Designing a minibinder against the chemotaxis phosphatase CheX

The target is CheX from Georgenia, a phosphatase of bacterial chemotaxis. Its site combines helices and loops, with acidic side chains beside a nonpolar patch of methionine, alanine and leucine.

The target sequence, possibly one domain of the protein: MTATMADHVVTIAQDMFTAMIDGEPGLLTDRADDVVVLTEPVRAWVEIEGELPVRTVVATGRDTADRIARALLDMGPGEPVAVQDLRDALGEIANVIGGNLKGLMTGSNALSLPVVSLDDTQPAGDLVWERSLRWHEAPLVISVWEPDTTTDAKEDTQ

The starting binder, 64 residues long: MDEFFEDVYEYGLSVVRRRGLDVERFEEYFEEFVEENGDVADLTALERARLDFFRRSLRRLRRQ

A model of the two together, with the target as the first chain:
């Protein structure tokens, strides 16, 4: 299940980038053996609620996140990306990927609204798998987690 | 409404509200999106259409 799910999620991300971001295939590549170091990490995630809850996380560096947001929102090259634009664009990416993963799961599942973090944080959980990708030679990581729902309510930051 | 369209609506509405944009106009754009894509069975084609909807709706709402 998890390996097949990973291949599907990577394919979903590649198709999305082809259709709406790049205009051509082959620019988001699967580099599973890459050592990943993210400069100024940005994370966007959704959670799929149901019998077997999962969290889907997309992570990349801030410069890469800005480039993605410019492309998704049809902004000019080098145009400053406001934090709200960044959040909306990366949130949409997480929502698309998570919604497609939800569609592969059996049963009735609910998708949370996306959360975007600029401070290199996410809620607690256990990593199930991750895949290192490259977009214009910059790292982009997609990962799936088993959330720790029993403790999250007490440990939320204000 | 299909689970797919609910996911699109709920996220889009959350963005529109957070930004203080025109909710009634967003709902008009969402109805158009549903009409144009309600018969599409291919989930990959629907995902491409939702990304286009997101991009165009934000552009239209921010300009007005």
């Amino acid at each position: 299940m998890t390996a097949t799910m990973a291949d599907h999620v990577v394919t979903i991300a590649q198709d999305m980038f082809t259709a709406m971001i790049d205009g051509e295939p082959g620019l988001l590549t699967d580099r599973a053996d890459d050592v990943v170091v993210l400069t100024e990490p940005v994370r966007a995630w959704v959670e799929i609620e149901g019998e077997l809850p999962v969290r889907t996380v997309v992570a990349t560096g801030r410069d890469t996140a800005d480039r993605i947001a410019r492309a998704l929102l049809d902004m000019g090259p080098g145009e400053p990306v406001a934090v709200q634009d960044l959040r909306d664009a990366l949130g949409e990416i997480a929502n698309v990927i998570g919604g497609n993963l939800k569609g592969l799961m059996t049963g009735s599942n609910a998708l949370s609204l996306p959360v975007v973090s600029l401070d290199d944080t996410q809620p607690a959980g256990d990593l199930v798998w991750e895949r290192s990708l490259r977009w214009h030679e910059a790292p982009l990581v997609i990962s799936v987690w088993e959330p720790d729902t029993t403790t999250d309510a007490k440990e939320d930051t204000q | 409404m299909d689970e797919f369209f609910e996911d699109v609506y709920e996220y889009g509405l959350s963005v529109v509200r957070r930004r203080g944009l025109d909710v009634e106009r967003f709902e008009e754009y969402f109805e158009e999106f549903v009409e144009e894509n309600g018969d599409v069975a291919d989930l990959t084609a629907l995902e491409r259409a939702r990304l286009d909807f997101f991009r165009r709706s934000l552009r239209r709402l921010r300009r007005q």

Initially, binder helix 1 lies along target Asp88, Glu92, Lys102 and Leu113, while helix 3 faces target Ala19, Met20, Leu72 and Val96. All structures and binding effects here are inferred by computation, not measured. Every replacement is in the binder, and each mutant is compared with the parent sequence, meaning the best design so far.

1. Problem: What follows from changing loop residue Asp2 to Ser and, in helix 3, Glu47 to Gln, Arg48 to Ile and Arg50 to Met? Solution: Predicted affinity falls sharply, and the parent sequence stays. In the parent, Glu47 hydrogen-bonds to target Asn100, Arg48 rests on target Ala19, and Arg50 hydrogen-bonds to target Asn95 while touching Val96. The mutant cannot be placed reliably, so disruption of these contacts is only a possible cause.

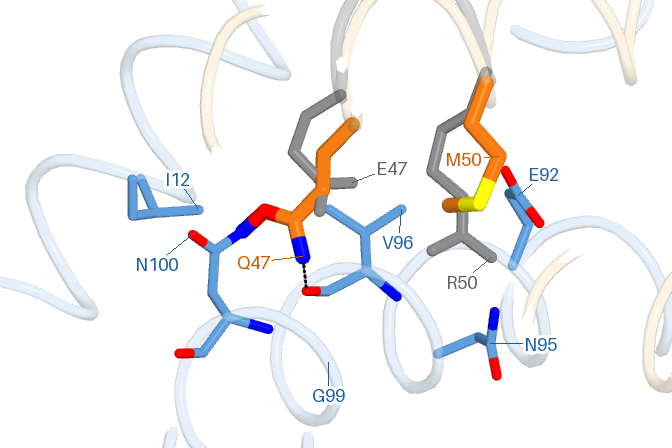
Glu47 to Gln and Arg50 to Met near target Asn95, Val96 and Asn100, with old side chains gray, new ones orange and target residues blue. These views use one predicted model apiece and draw its polar contacts as dashes; only those that persist from model to model count as bonds in the text.

2. Problem: How does the binder fare with Tyr11 to Trp and Arg19 to Ala in helix 1, plus Glu47 to Gln? Solution: The set is predicted to be severely damaging and is dropped. Tyr11 normally fits against target Gly91, Glu92, Asn95 and Pro114 and hydrogen-bonds to the backbone of Asp88 and Glu92. Arg19 forms salt bridges with target Asp85 and Asp88. No dependable structure emerges, but tryptophan lacks the tyrosine hydroxyl, and alanine cannot pair with acids.

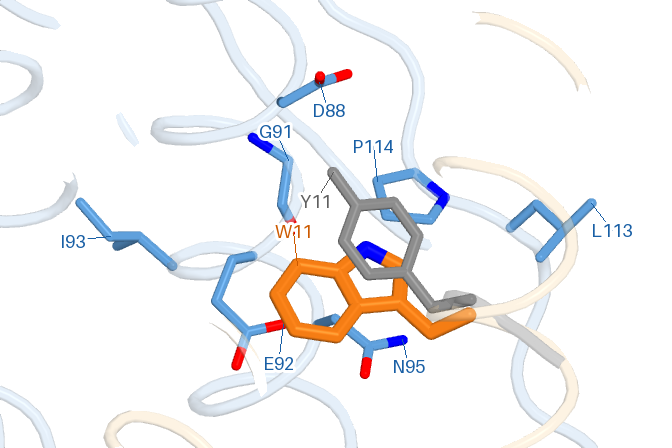
Tyr11 to Trp, overlaid on the parent's pose, beside target Asp88, Gly91, Glu92 and Pro114.

3. Problem: What if Asp2 to Ser and Glu47 to Gln accompany Thr44 to Phe in helix 3? Solution: Predicted affinity rises, and this mutant becomes the parent sequence. Where Thr44 only grazes target Asp15, Phe44 lies against target Thr18 and Ala19. Gln47 trades the hydrogen bond to target Asn100 for contact with Met20, and position 2 still has no steady partner. Covering more nonpolar surface may explain the gain, though no replacement is tested alone.

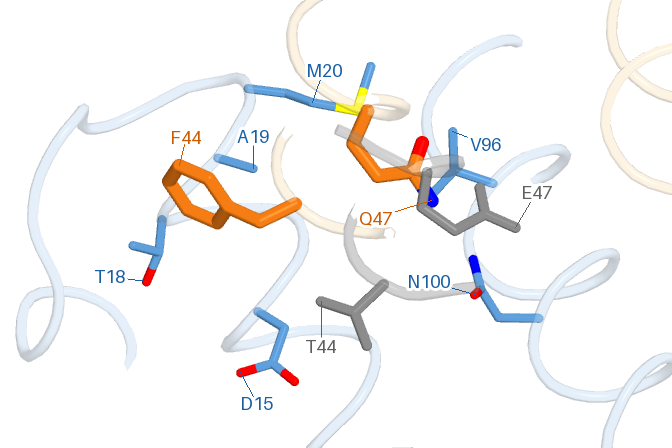
Glu47 to Gln and Thr44 to Phe near target Thr18, Ala19, Met20 and Asn100.

4. Problem: What is the effect of Asp7 to Asn in helix 1, with Arg50 to Phe and Arg62 to Gln in helix 3? Solution: It is predicted to be strongly deleterious, so none is kept. In the parent sequence, these positions form salt bridges with target Lys102, Glu92 and Asp85, respectively. The mutant's placement is uncertain, but neutral side chains would forfeit that charge pairing.

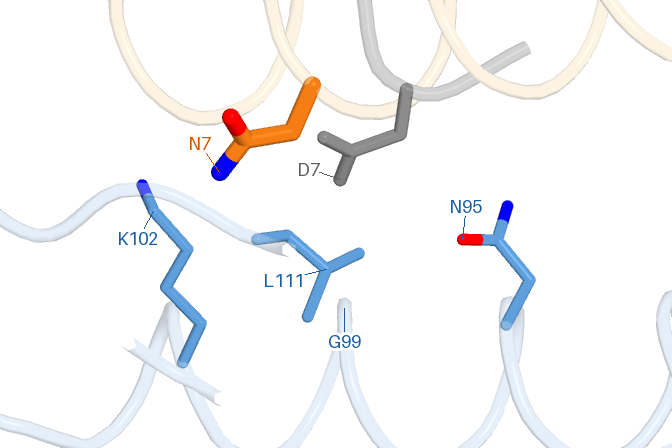
Asp7 to Asn beside target Asn95, Lys102 and Leu111.

5. Problem: What happens with Glu3 to Gln in helix 1, Arg48 to Leu and Arg50 to Phe? Solution: Predicted affinity falls steeply, leaving the parent sequence in place. There, Glu3 only brushes target Lys102 and Arg48 leans on target Ala19, whereas Arg50 engages target Met20, Glu92, Asn95 and Val96. Phenylalanine can supply neither the salt bridge nor the hydrogen bond of Arg50, a plausible cause that lacks a reliable structure to support it.

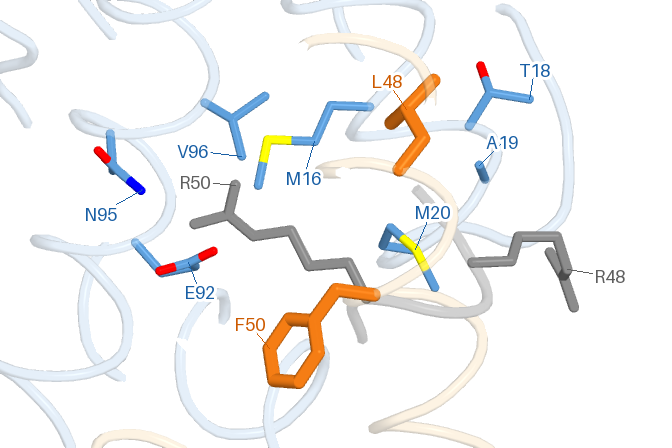
Arg50 to Phe and Arg48 to Leu near target Ala19, Met20, Glu92 and Asn95.

6. Problem: How do Tyr11 to Leu, Arg50 to Lys and, later in helix 3, Leu58 to Ile affect binding? Solution: They are predicted to be highly damaging and are discarded. No trustworthy complex results. Leucine lacks the ring and hydroxyl that Tyr11 presents near target Glu92, and lysine, although positive, may not span target Glu92 and Asn95 as arginine does. The parent's Leu58 merely skims target Leu73 and Asp88.

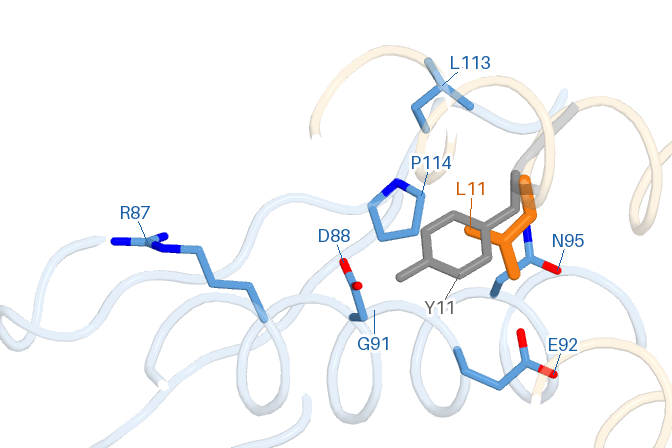
Tyr11 to Leu, overlaid on the parent's pose, near target Asp88, Glu92, Asn95 and Pro114.

7. Problem: What comes of Ser14 to Ile in helix 1, with Phe54 to Lys and Leu58 to Lys in helix 3? Solution: A large fall in predicted affinity rules this mutant out. Lys58 gains a salt bridge to target Asp88, but Lys54 loses the phenylalanine's packing against target Leu73, Asp88 and Glu92. Ile14 keeps little of the serine's contact with target Leu113. The binder shifts, and its Asp7 parts from target Lys102 and Leu111. The new ion pair apparently cannot offset these losses.

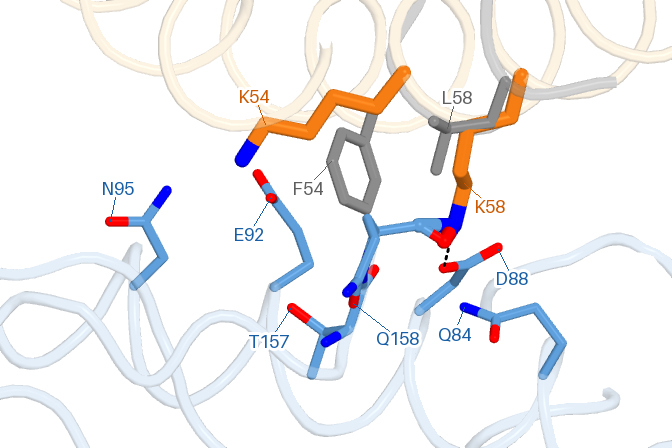
Phe54 to Lys and Leu58 to Lys near target Asp88, Glu92 and Asn95, with the parent overlaid on the mutant's pose.

8. Problem: What results from Glu31 to Arg in helix 2, with Phe44 to Thr, Gln47 to Tyr and Arg50 to Thr? Solution: Predicted affinity falls, and the parent sequence is retained. Tyr47 exchanges contact with target Met20 for a broad footing on Asp15, Met16, Ala19 and Val96, plus a hydrogen bond to Asn100. However, Thr44 and Thr50 hardly reach target Ala19 and Glu92, and position 31 has no lasting contact in either form. Shortening the side chains at 44 and 50 probably outweighs what tyrosine adds.

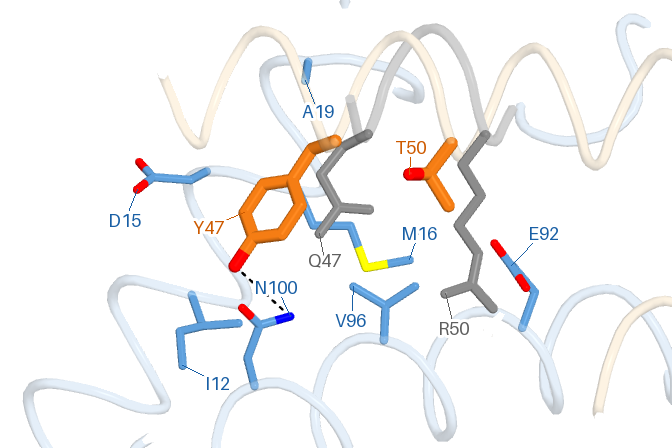
Gln47 to Tyr and Arg50 to Thr near target Met16, Glu92, Val96 and Asn100.

9. Problem: What is expected from Glu3 to Ala with the helix 3 replacements Gln47 to Arg, Leu58 to Phe and Arg59 to Lys? Solution: The combination is predicted to be very deleterious and is not adopted. In the parent, Gln47 touches target Met20, while the other positions make only glancing contacts. A charge may be unwelcome beside that methionine, but without a credible mutant structure the contacts do not explain so large a loss.

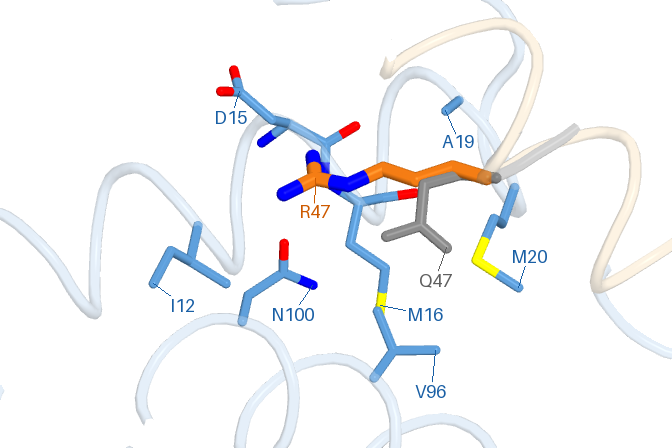
Gln47 to Arg, overlaid on the parent's pose, near target Met16, Met20, Val96 and Asn100.

10. Problem: How does Gln47 to Arg fare alongside Asp7 to Arg and, in helix 3, Arg56 to Asp? Solution: Predicted affinity falls far below that of the parent sequence, which stays. The binding geometry is unresolved. Arg56 has no steady target contact to lose, but reversing the charge at position 7 would remove its salt bridge with target Lys102, and Arg47 may again fit poorly near target Met20.

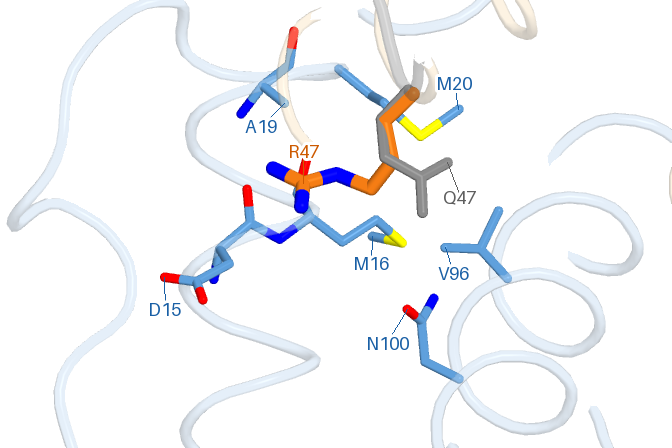
Gln47 to Arg, overlaid on the parent's pose, beside target Asp15, Ala19 and Met20.

11. Problem: What do Val15 to His and Arg19 to Lys in helix 1 do together with Arg55 to Tyr in helix 3? Solution: They are predicted to be badly damaging and are left behind. In the parent, Val15 touches target Asp88, Arg19 links target Gln84, Asp85 and Asp88, and Arg55 hydrogen-bonds to the target backbone at Ala71 and Leu72. The mutant has no reliable placement, but lysine and tyrosine may fail to reproduce arginine's branched hydrogen bonding.

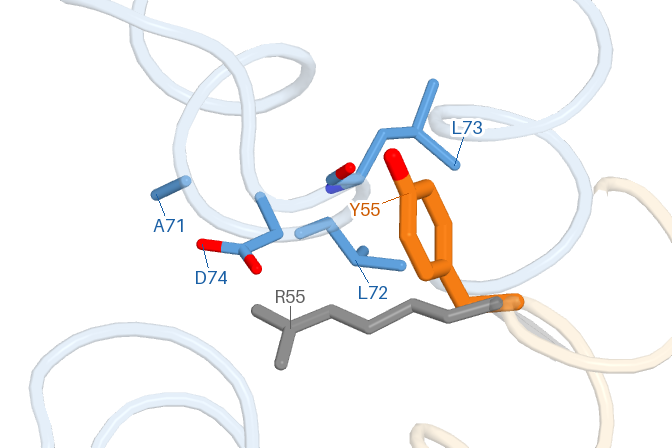
Arg55 to Tyr, overlaid on the parent's pose, near target Ala71, Leu72, Leu73 and Asp74.

12. Problem: What if Asp7 to Arg, Tyr11 to Phe and Ser14 to Gly join Leu51 to Phe in helix 3? Solution: Predicted affinity falls greatly, and the parent sequence stands. The binder moves, with Arg7 hydrogen-bonding to target Asn95, Leu111 and Ser112, and Phe51 covering target Met16, Ala19, Met20 and Val96. Yet the salt bridge to target Lys102 disappears, Phe11 lacks the tyrosine's bonds to the target backbone, Gly14 leaves target Leu113, and Arg19 loses target Asp88. The new contacts seem a poor exchange for the old polar network.

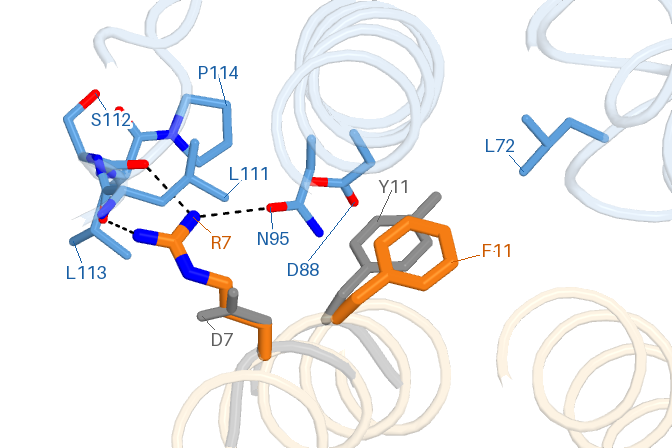
Tyr11 to Phe and Asp7 to Arg near target Asp88, Asn95 and Leu111, with the parent overlaid on the mutant's pose.

13. Problem: What follows from Glu3 to Asp, with Leu43 to Ile and Arg48 to Leu in helix 3? Solution: The set is predicted to be beneficial and enters the parent sequence. Asp3 turns a faint contact with target Lys102 into a salt bridge. Ile43 settles against target Gly99, whereas leucine only grazes target Asn100. Position 48 moves from target Ala19 to Met20, a natural partner for leucine. Both charge pairing and nonpolar fit may contribute.

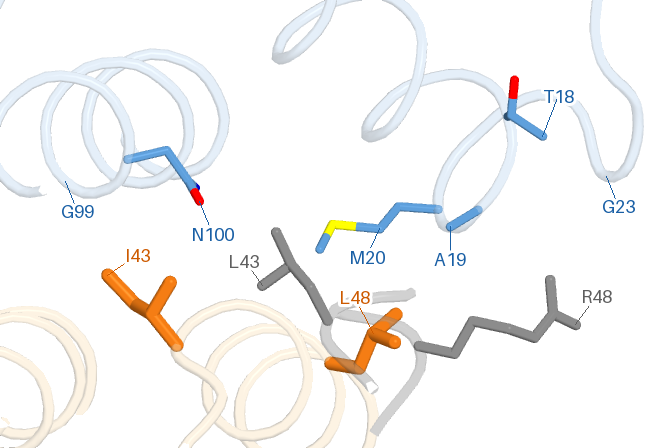
Arg48 to Leu and Leu43 to Ile near target Ala19, Met20, Gly99 and Asn100.

14. Problem: How does the binder respond to Arg25 to Glu in helix 2, Val40 to Glu and Asp42 to Glu in the following loop, and Phe54 to Leu? Solution: Predicted affinity rises, and all four are carried forward. Positions 25, 40 and 42 have no steady target contact before or after, and position 54 only brushes target Glu92 with either side chain. Elsewhere, Asp7 gains a backbone hydrogen bond to target Asn95, and Ile43 meets target Asn100. The replaced residues' own contacts do not explain the gain.

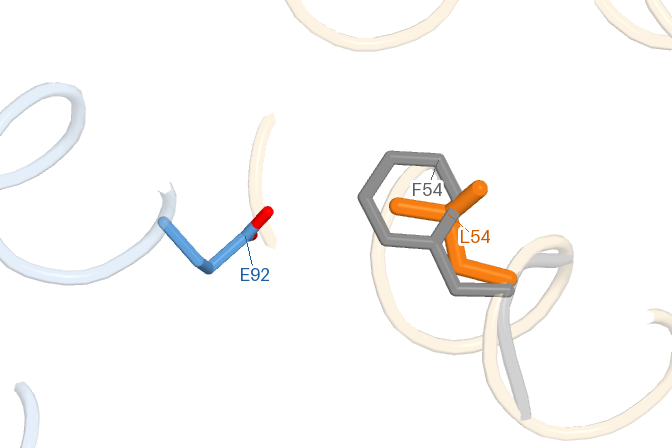
Phe54 to Leu beside target Glu92.

15. Problem: What is the effect of Phe4 to Tyr in helix 1, with Gln47 to His and Leu51 to Phe? Solution: This mutant is predicted to be strongly deleterious and is set aside. Tyr4 loosens the phenylalanine's contact with target Gly103. His47 touches target Met20 and Val96 but lacks the hydrogen bond to Asn100 that Gln47 makes in the current parent. Phe51 adds target Leu73 and Glu92 to its contacts, while Ile43 loses target Gly99. The bulkier side chains may disturb the surrounding fit.

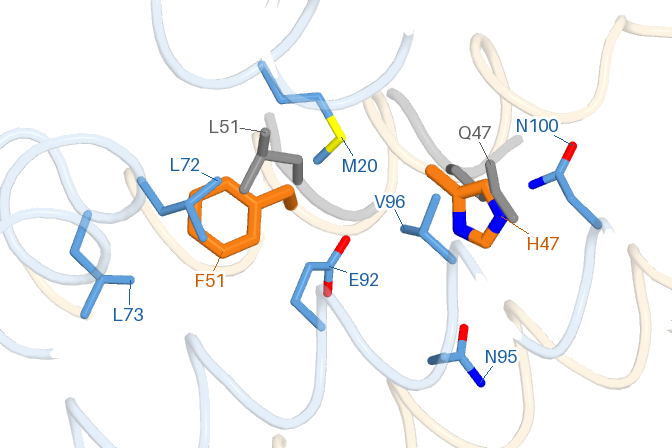
Gln47 to His and Leu51 to Phe near target Met20, Leu72, Val96 and Asn100.

16. Problem: What happens with Asp3 to Met, Ile43 to Val, Arg50 to Glu and Arg62 to Leu? Solution: Predicted affinity falls heavily, so the parent sequence is unchanged. No convincing complex emerges. Met3 cannot form the salt bridge to target Lys102, Val43 offers less surface to target Gly99 and Asn100, and Glu50 could repel target Glu92. Leucine would also forfeit the bonds Arg62 now makes to target Glu79 and the backbone of Leu73 and Asp74.

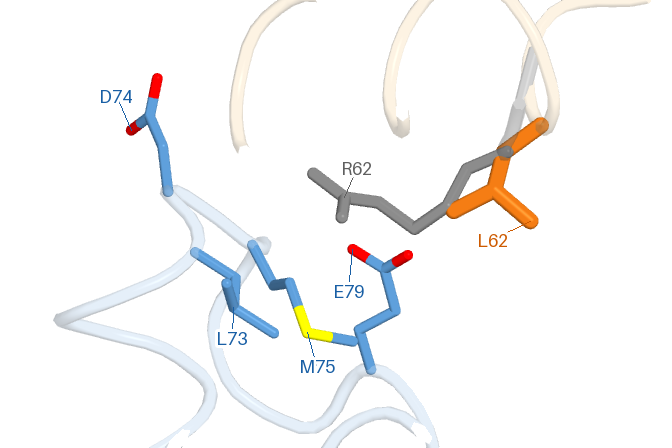
Arg62 to Leu near target Leu73, Asp74, Met75 and Glu79.

The best design overall is mutant 14, which also carries the replacements of mutants 3 and 13. Its interface is modelled with confidence, and its predicted affinity is far above that of the starting binder.

Its sequence: MSDFFEDVYEYGLSVVRRRGLDVEEFEEYFEEFVEENGDEAEIFALQLARLDFLRRSLRRLRRQ

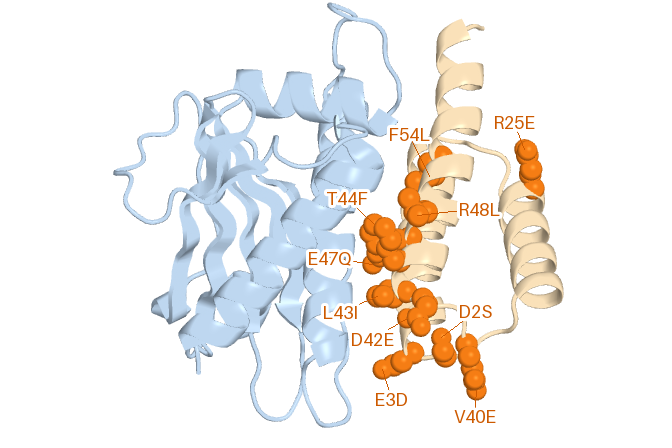
The whole final complex, with the target pale blue, the binder pale orange and side chains that differ from the start as orange spheres.

For this target, the predictions favor a first helix with aspartates at 3 and 7 facing target Lys102, phenylalanine at 4 against target Gly103, and arginines at 18 and 19 around target Asp88. Between them, Tyr11 supplies both ring packing and hydrogen bonds to the target backbone.

On helix 3, they favor nonpolar Phe44, Leu48 and Leu51 around target Met20, Ile43 against target Gly99, and Gln47 bonded to target Asn100. Arginine suits position 50, between target Glu92 and Asn95, and positions 55, 59 and 62, near the target loop around Asp74.

The predictions argue against replacing Asp7, Tyr11, Arg19 or Arg50, even conservatively, and against arginine at 47, phenylalanine at 51 or lysine at 54. Because every mutant combines replacements, each of these preferences remains an inference.